The target was a putative pterin-4-alpha-carbinolamine dehydratase.

Target sequence: MKLTEQQIENALKELKGWEFGDDAIHTSFEFNNFKEAFSVMTRIAFEAEAQQHHPEWTNVYNELSITLSTHDAGGVTEKDIEMAKTIEDIIDAD

Starting antibody Fv, with heavy (H:) and light (L:) chains each numbered sequentially: VH: EVQLVESGGGLVQPGGSLKLSCAASGFKISVTAMNWVRQAPGKGLEWVARIRNIRNNYDTYYADSVKDRFTISRDDSKNTAYLQMNNLKTEDTAVYYCARDDIILLLDLAYWGQGTLVTVSS VL: QTVVTQEPSLTVSPGGTVTLTCGSSTGENTEGYYVNWVQQKPGQAPRGLIGSATIKGSGTPARFSGSLLGGKAALTLSGVQPEDEAEYYCLLRYGNYYVFGGGTKLTVL

Computed backbone of the complex, before any changes:
């Protein structure tokens, strides 16, 4: 179910480094090198498959941009928020 | 719509100080680094300073020309970045721009404000 | 230390094609991943055009393309319009530091 802008902004208070725009939530990460960026992407990919919710993302060397939205809902849903929390948990496990 | 508005420029004597502000709207500065870039009258662009976001411990970086005289800072709760300029010299006369990256496309210094003029003159 | 070199000025007719180049004095970032292009029209604030040597910004017209040519970054304008008259800066990223080139003044006449 598509979240309201207020619901999204409230959720993002706990997700520092994520912003809402264009009916999606966005973040970026800078790693030490490509190997670390790709390793994290691999871990995210397995979790995305487990959740059946896949990010739109761009990797350039050590940088990774991630965009989350729910296509069928035309915006941000709880699935996007859950995936964002999962991504942050993956990053924090370092 | 991303918008950056610089303020705090003006006329100051050599050795003086100014503090510039960069107020952001349509975007949370907390998601990325913020930069200051300057342009002396009739000259090209010169990168001045960068401050990373909280995820990166607010680390700061400076051009050699301003190191130890300028301090970049940010207040994410006010969505504002700052540049404290001390011991100003005539060669610091420039329009000062703040700029941010596009975190979706990974474009460095994608969005800029209109600038604020700093004139250092006796 | 690093000097970023660009042509000081170039002239092109409307509808023509022009290529601007950007080279580093030390050869650093020659693979282009850390090369960006910034446009500044007369009397206006700069704006980002191209990132990572080839990636267009959201408002960048299709006639602009970025590439790598023989150890230099290149910005090609095909089908140049009068409003493309501007100064174009390349910007090299060096970790958390940036170095601008001297800029190329493009005249459209």

All structures were predicted, and whether a mutation strengthened, weakened or preserved binding was computed rather than measured.

## Design 1

H:Arg52 to Lys, in CDR-H2, ranked higher than the starting antibody and became the incumbent, the design to beat. Both side chains formed a salt bridge with target Glu30 (target residues carry no prefix). Elsewhere, H:Leu106 gained contact with Thr58 and H:Ile103 lost contact with Glu19. These small shifts did not clearly explain the gain.

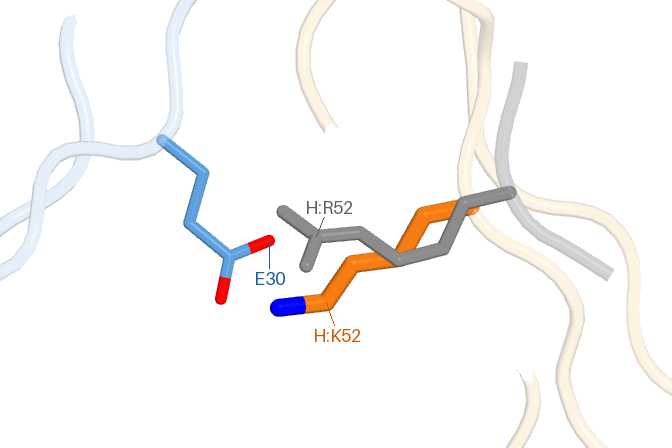
H:Arg52 to Lys beside Glu30, with the old side chain gray, the new one orange and the target blue. In every panel, a dashed line is a polar contact in that particular model; the discussion ignores those that don't recur across predictions.

## Design 2

H:Val31 to Lys, H:Ile103 to Ala and H:Leu106 to Asn together ranked far lower. In the incumbent, the CDR-H1 valine lay against Gly17, Trp18 and Glu19, while the two CDR-H3 residues covered target strands around His26 and Val60. No reliable complex was predicted. Lost hydrophobic packing was a plausible cause, but no single mutation could be blamed.

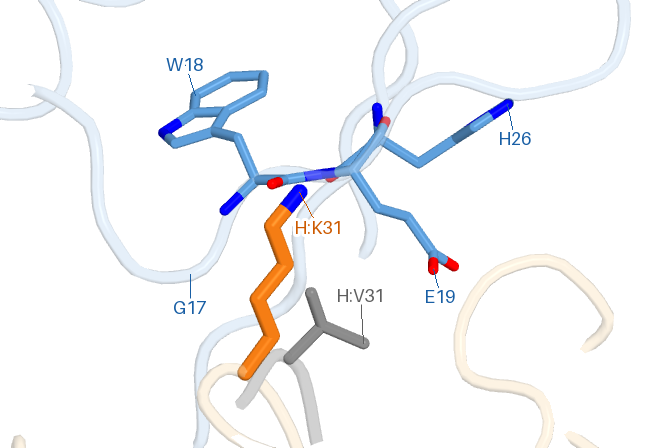
H:Val31 to Lys near Gly17, Trp18 and Glu19, with the variant overlaid on the earlier pose.

## Design 3

Combining H:Arg55 to Ser, H:Leu106 to Trp and L:Tyr34 to Trp also ranked far lower. The arginine had hydrogen-bonded to Thr27 and the Ser28 backbone, rested on Phe29 and paired with Glu88. Serine probably could not span that site, and the tryptophans may have crowded the surface around Val60 and Tyr61, but the binder's placement was too uncertain to tell.

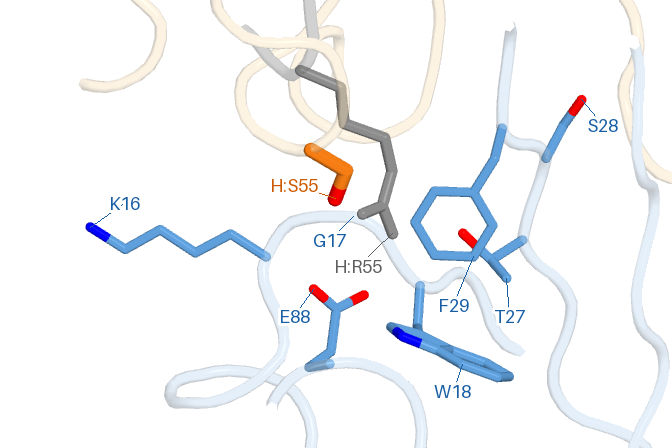
H:Arg55 to Ser near Thr27, Ser28, Phe29 and Glu88.

## Design 4

On its own, H:Arg55 to Ile ranked lower. Isoleucine kept the Phe29 contact and reached Ile91, but gave up the hydrogen bonds and the Glu88 salt bridge. Nonpolar packing apparently could not replace them.

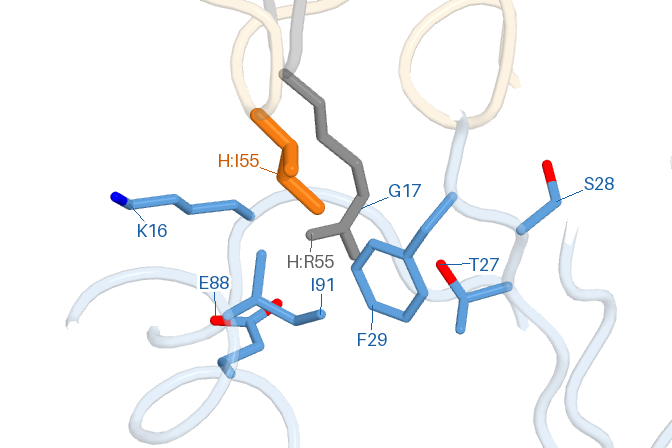
H:Arg55 to Ile near Phe29, Glu88 and Ile91.

## Design 5

H:Ile104 to Arg, in CDR-H3, ranked about level with the incumbent and was not kept. Arginine preserved the packing against His26 and the backbone hydrogen bond to Ser65, and added a salt bridge with Asp22. The cost of stripping water from those charges may have offset their attraction.

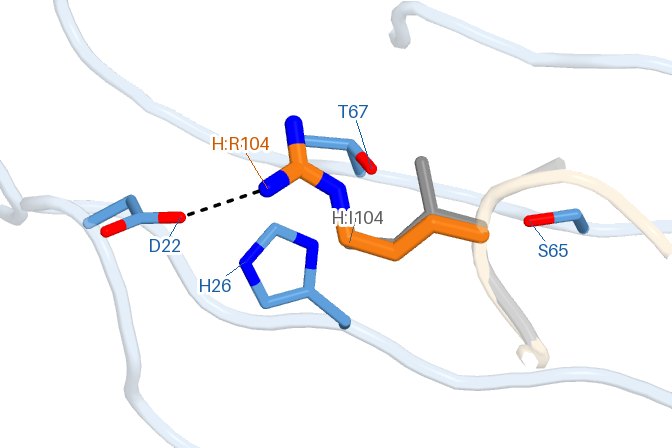
H:Ile104 to Arg near Asp22, His26 and Ser65.

## Design 6

With H:Val31 to Arg, H:Arg55 to His and H:Asp108 to Arg, the design ranked far lower. New salt bridges joined H:Arg31 to Glu19 and H:Arg108 to Glu30 and Glu63. However, H:31 left Gly17 and Trp18, H:55 traded its Glu88 salt bridge for a hydrogen bond, H:Ile104 lost His26 and Ser65, and L:Arg93 lost Glu30. The added charge pairs seemingly did not repay this disruption.

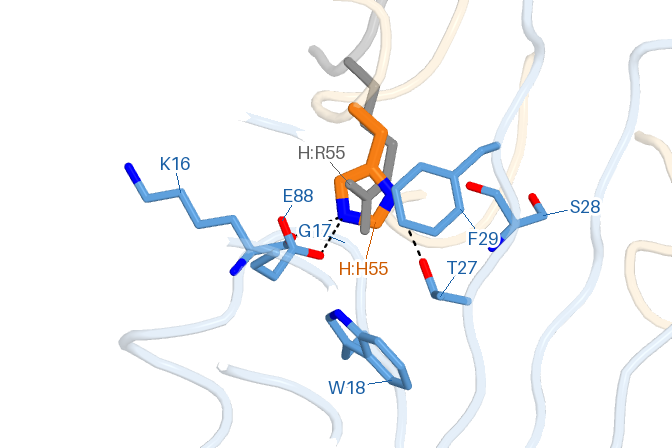
H:Arg55 to His near Lys16, Thr27, Phe29 and Glu88.

## Design 7

The pair H:Asn56 to Tyr and H:Asp108 to His ranked lower. H:56 exchanged a hydrogen bond to the Glu30 backbone for one to Glu88. Histidine removed a like-charge encounter with Glu63 but found no lasting partner. The binder also docked differently, which obscured each mutation's role.

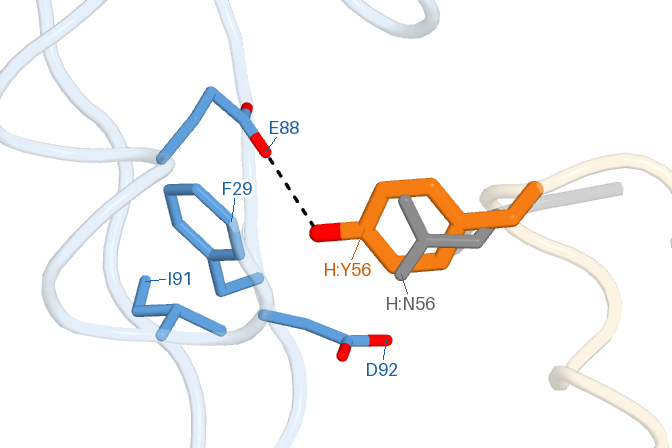
H:Asn56 to Tyr near Phe29 and Glu88, with the old binder overlaid on the new pose.

## Design 8

H:Ile103 to Asn ranked lower. The backbone hydrogen bond to Ser65 survived, but packing across His26, Thr27 and Ser28 shrank to Ser28 alone. This strand surface appeared to prefer the branched hydrocarbon to a polar amide.

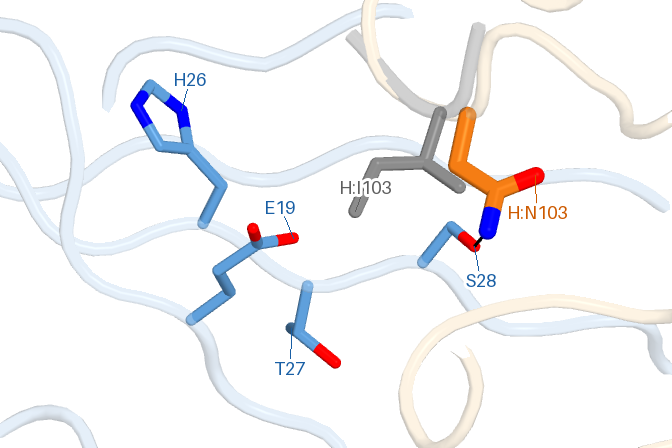
H:Ile103 to Asn near His26, Thr27 and Ser28.

## Design 9

Changing H:Arg55 to Gln lowered the rank. Glutamine still engaged Thr27 and Phe29 and bonded to the Lys16 backbone, but lost the links to Ser28 and Glu88. As with isoleucine, the result suggested that arginine's charge and reach mattered.

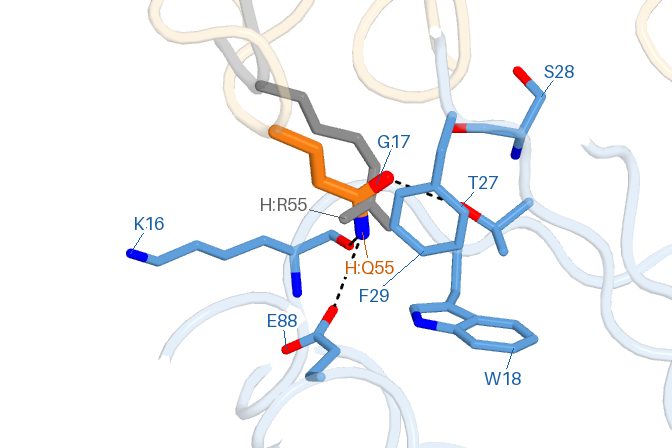
H:Arg55 to Gln near Lys16, Thr27, Phe29 and Glu88.

## Design 10

H:Val31 to Thr with H:Arg100 to Tyr ranked far lower. Threonine, similar in shape to valine but polar, kept Gly17 and Glu19 while losing Trp18. Tyrosine gave up the arginine's marginal contact with Glu19, and H:Arg55 lost its bond to Ser28. These modest changes did not fully account for so large a drop.

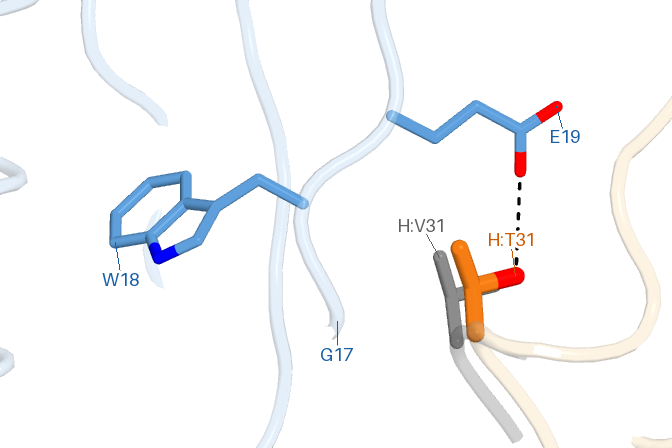
H:Val31 to Thr beside Gly17, Trp18 and Glu19.

## Design 11

A design carrying H:Phe27 to His, H:Val31 to Lys and L:Tyr34 to Met ranked far lower. The phenylalanine had only grazed Glu19, whereas the valine had sat against Gly17 through Glu19 and the tyrosine against Tyr61. Without a trustworthy model of the complex, the new contacts could not be read.

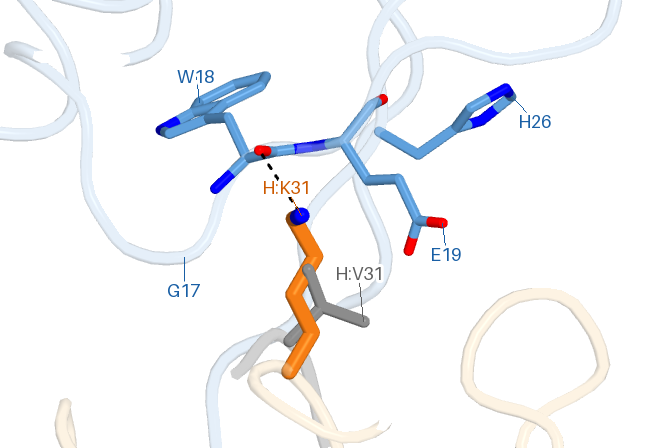
H:Val31 to Lys near Gly17, Trp18, Glu19 and His26.

## Design 12

H:Ser30 to Asp and L:Ser52 to Val left the rank essentially unchanged and were not retained. H:30 still only skimmed Gly17, while valine made fuller contact between CDR-L2 and Val60. H:Ile103 regained Glu19 and H:Leu106 lost Thr58, with no evident net benefit.

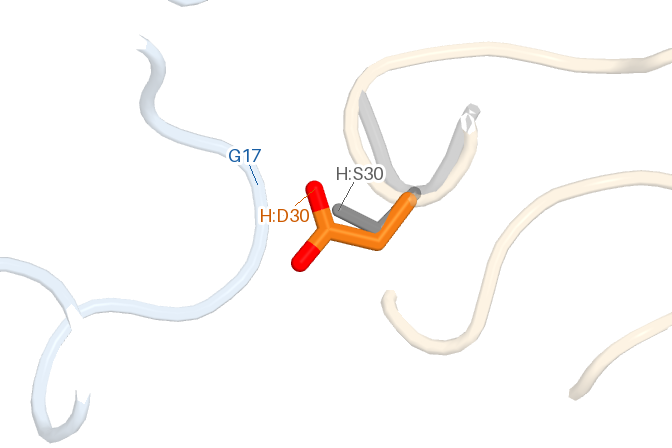
H:Ser30 to Asp beside Gly17.

## Design 13

H:Ser30 to Thr likewise ranked about even, so the incumbent stayed. Like serine and aspartate, threonine hardly reached Gly17, suggesting a tolerant position at the rim.

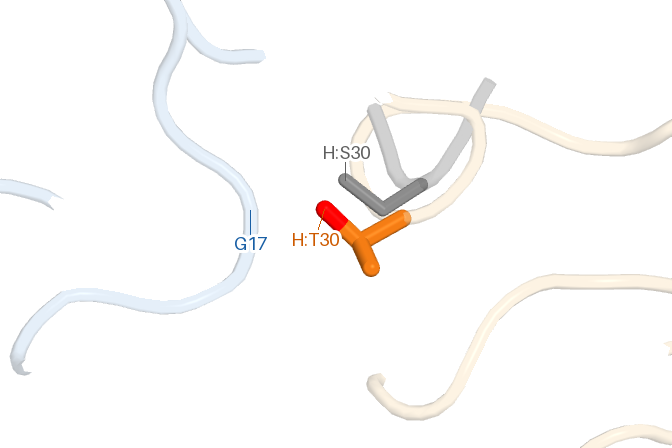
H:Ser30 to Thr beside Gly17.

## Design 14

The single mutation H:Val31 to Arg ranked far lower. Valine had fitted against Gly17, Trp18 and Glu19, but with arginine no dependable docking emerged. Despite the nearby acid, the site probably lacked room for a long side chain, which may also have hurt the earlier designs with lysine or arginine here.

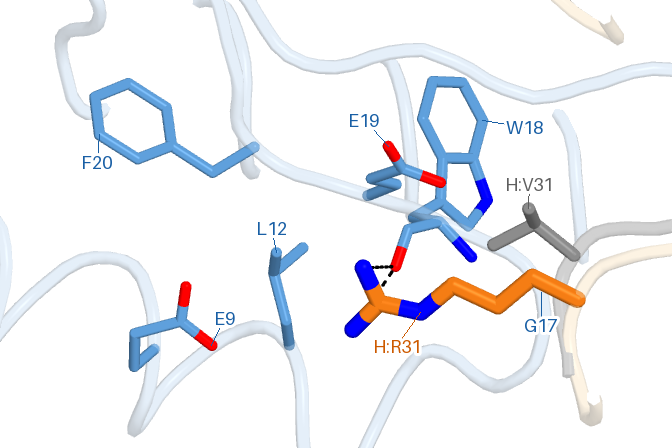
H:Val31 to Arg near Glu9, Gly17, Trp18 and Glu19.

## Design 15

Together, H:Ile104 to Arg, L:Asn29 to Val and L:Tyr34 to Phe ranked higher, and all three joined H:Lys52 in the incumbent. H:Arg104 again paired with Asp22, and L:29 made no steady target contact before or after. Phenylalanine, lacking tyrosine's hydroxyl, extended its packing from Tyr61 to Val60 and Glu63. Glu19 gained a salt bridge with H:Arg100 and contact with H:Ile103. Since H:Arg104 alone had been neutral, the CDR-L1 mutations probably contributed, possibly in concert with it.

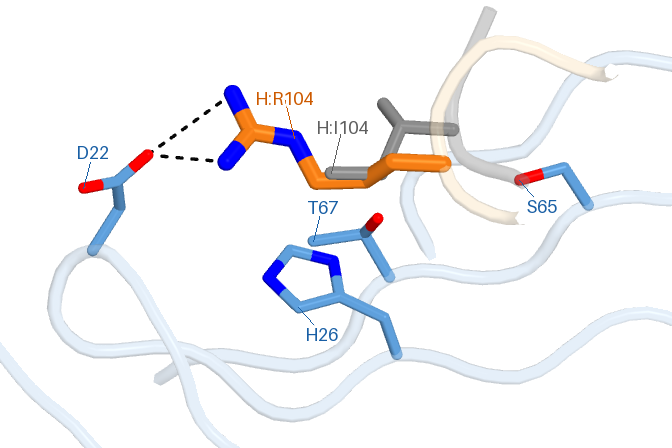
H:Ile104 to Arg near Asp22, His26 and Ser65.

## Design 16

H:Arg55 to Gln, H:Asn56 to Lys and L:Phe34 to Asn ranked lower than the new incumbent. Glutamine replaced arginine's network with only a hydrogen bond to Glu88, and H:56 remained at the fringe of Glu30. L:Asn34 bonded to Asn62 but gave up the aromatic packing, while H:Lys52 lost its Glu30 salt bridge. Any of these losses could have mattered.

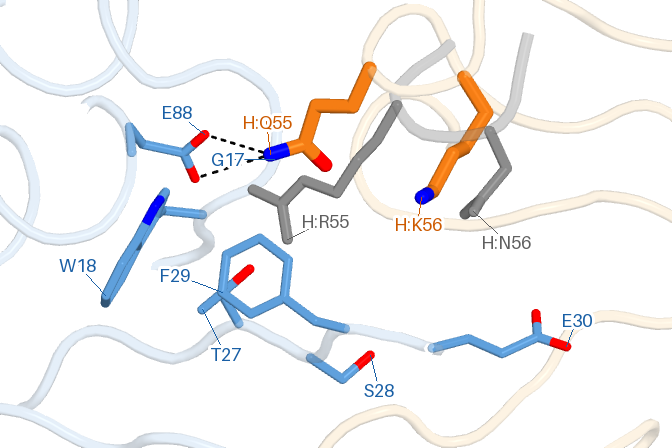
H:Arg55 to Gln and H:Asn56 to Lys near Phe29, Glu30 and Glu88.

## Design 17

Pairing H:Val31 to Trp with L:Arg93 to Pro sent the rank far lower. Tryptophan bonded to the Trp18 backbone but left Gly17, and proline erased the CDR-L3 salt bridges with Glu30 and Glu63. H:Arg104 picked up Glu19, while H:Ile103 slipped off His26. Added bulk and lost charge pairing were both plausible causes.

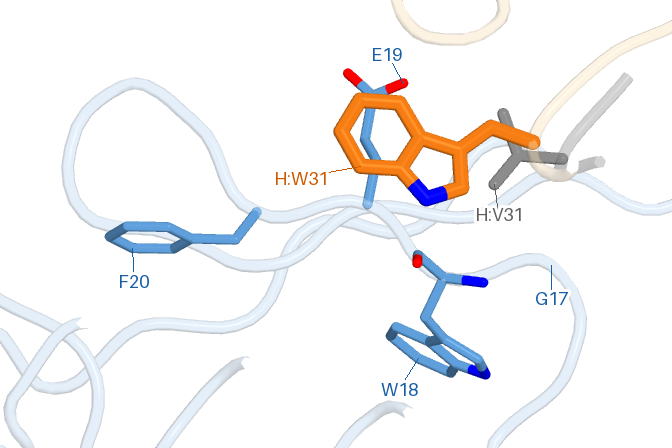
H:Val31 to Trp near Gly17, Trp18 and Glu19.

## Design 18

H:Val31 to Ala plus L:Glu31 to Asp ranked higher, and both were kept. Alanine held the same contacts with Gly17, Trp18 and Glu19 using less bulk. The shorter acid brushed Val60 as well as Tyr61. An easier fit at H:31 would agree with the earlier results, although neither mutation was tested alone.

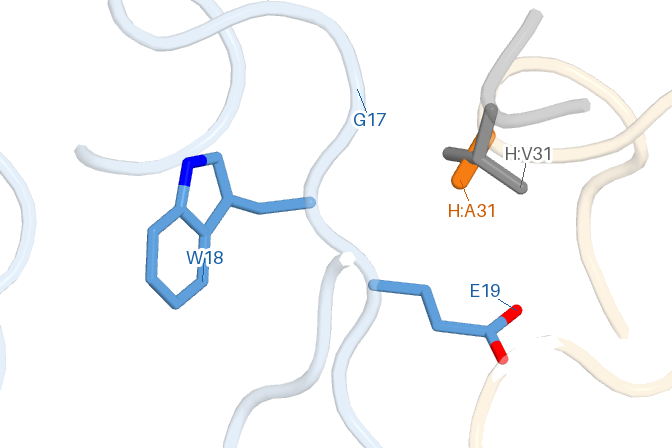
H:Val31 to Ala beside Gly17, Trp18 and Glu19.

## What the predictions favored

Design 18 was the best overall and ranked far higher than the start. It carried H:Val31 to Ala, H:Arg52 to Lys, H:Ile104 to Arg, L:Asn29 to Val, L:Glu31 to Asp and L:Tyr34 to Phe.

Final sequences: VH: EVQLVESGGGLVQPGGSLKLSCAASGFKISATAMNWVRQAPGKGLEWVARIKNIRNNYDTYYADSVKDRFTISRDDSKNTAYLQMNNLKTEDTAVYYCARDDIRLLLDLAYWGQGTLVTVSS VL: QTVVTQEPSLTVSPGGTVTLTCGSSTGEVTDGYFVNWVQQKPGQAPRGLIGSATIKGSGTPARFSGSLLGGKAALTLSGVQPEDEAEYYCLLRYGNYYVFGGGTKLTVL

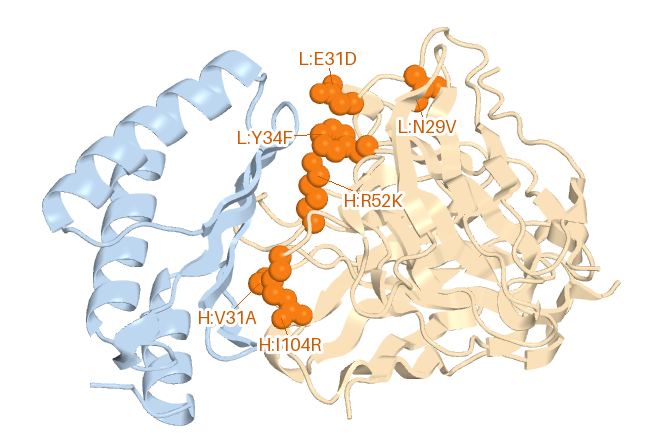
The final complex, with the target pale blue, the binder pale orange and mutated side chains as orange spheres.

The predictions favored close nonpolar packing surrounded by positive charges matched to the target's acids. The packing came from a small H:31 against Gly17 through Glu19, isoleucine at H:103 across His26 through Ser28, and leucine at H:106 with an aromatic L:34 around Val60. Among the charges, H:Arg55 had the clearest support, combining hydrogen bonds with a salt bridge to Glu88. The confidently modelled final interface also paired H:Lys28 with Glu9, H:Lys52 with Glu30, H:Arg100 with Glu19, H:Arg104 with Asp22 and L:Arg93 with Glu63.

The changes to avoid were a long or bulky residue at H:31, replacement of H:Arg55 and a polar residue such as asparagine at H:103. Losing H:Leu106, H:Arg100, L:Arg93 or the ring at L:34 also looked unfavorable, though only in combinations. An extra salt bridge did not by itself ensure better predicted binding.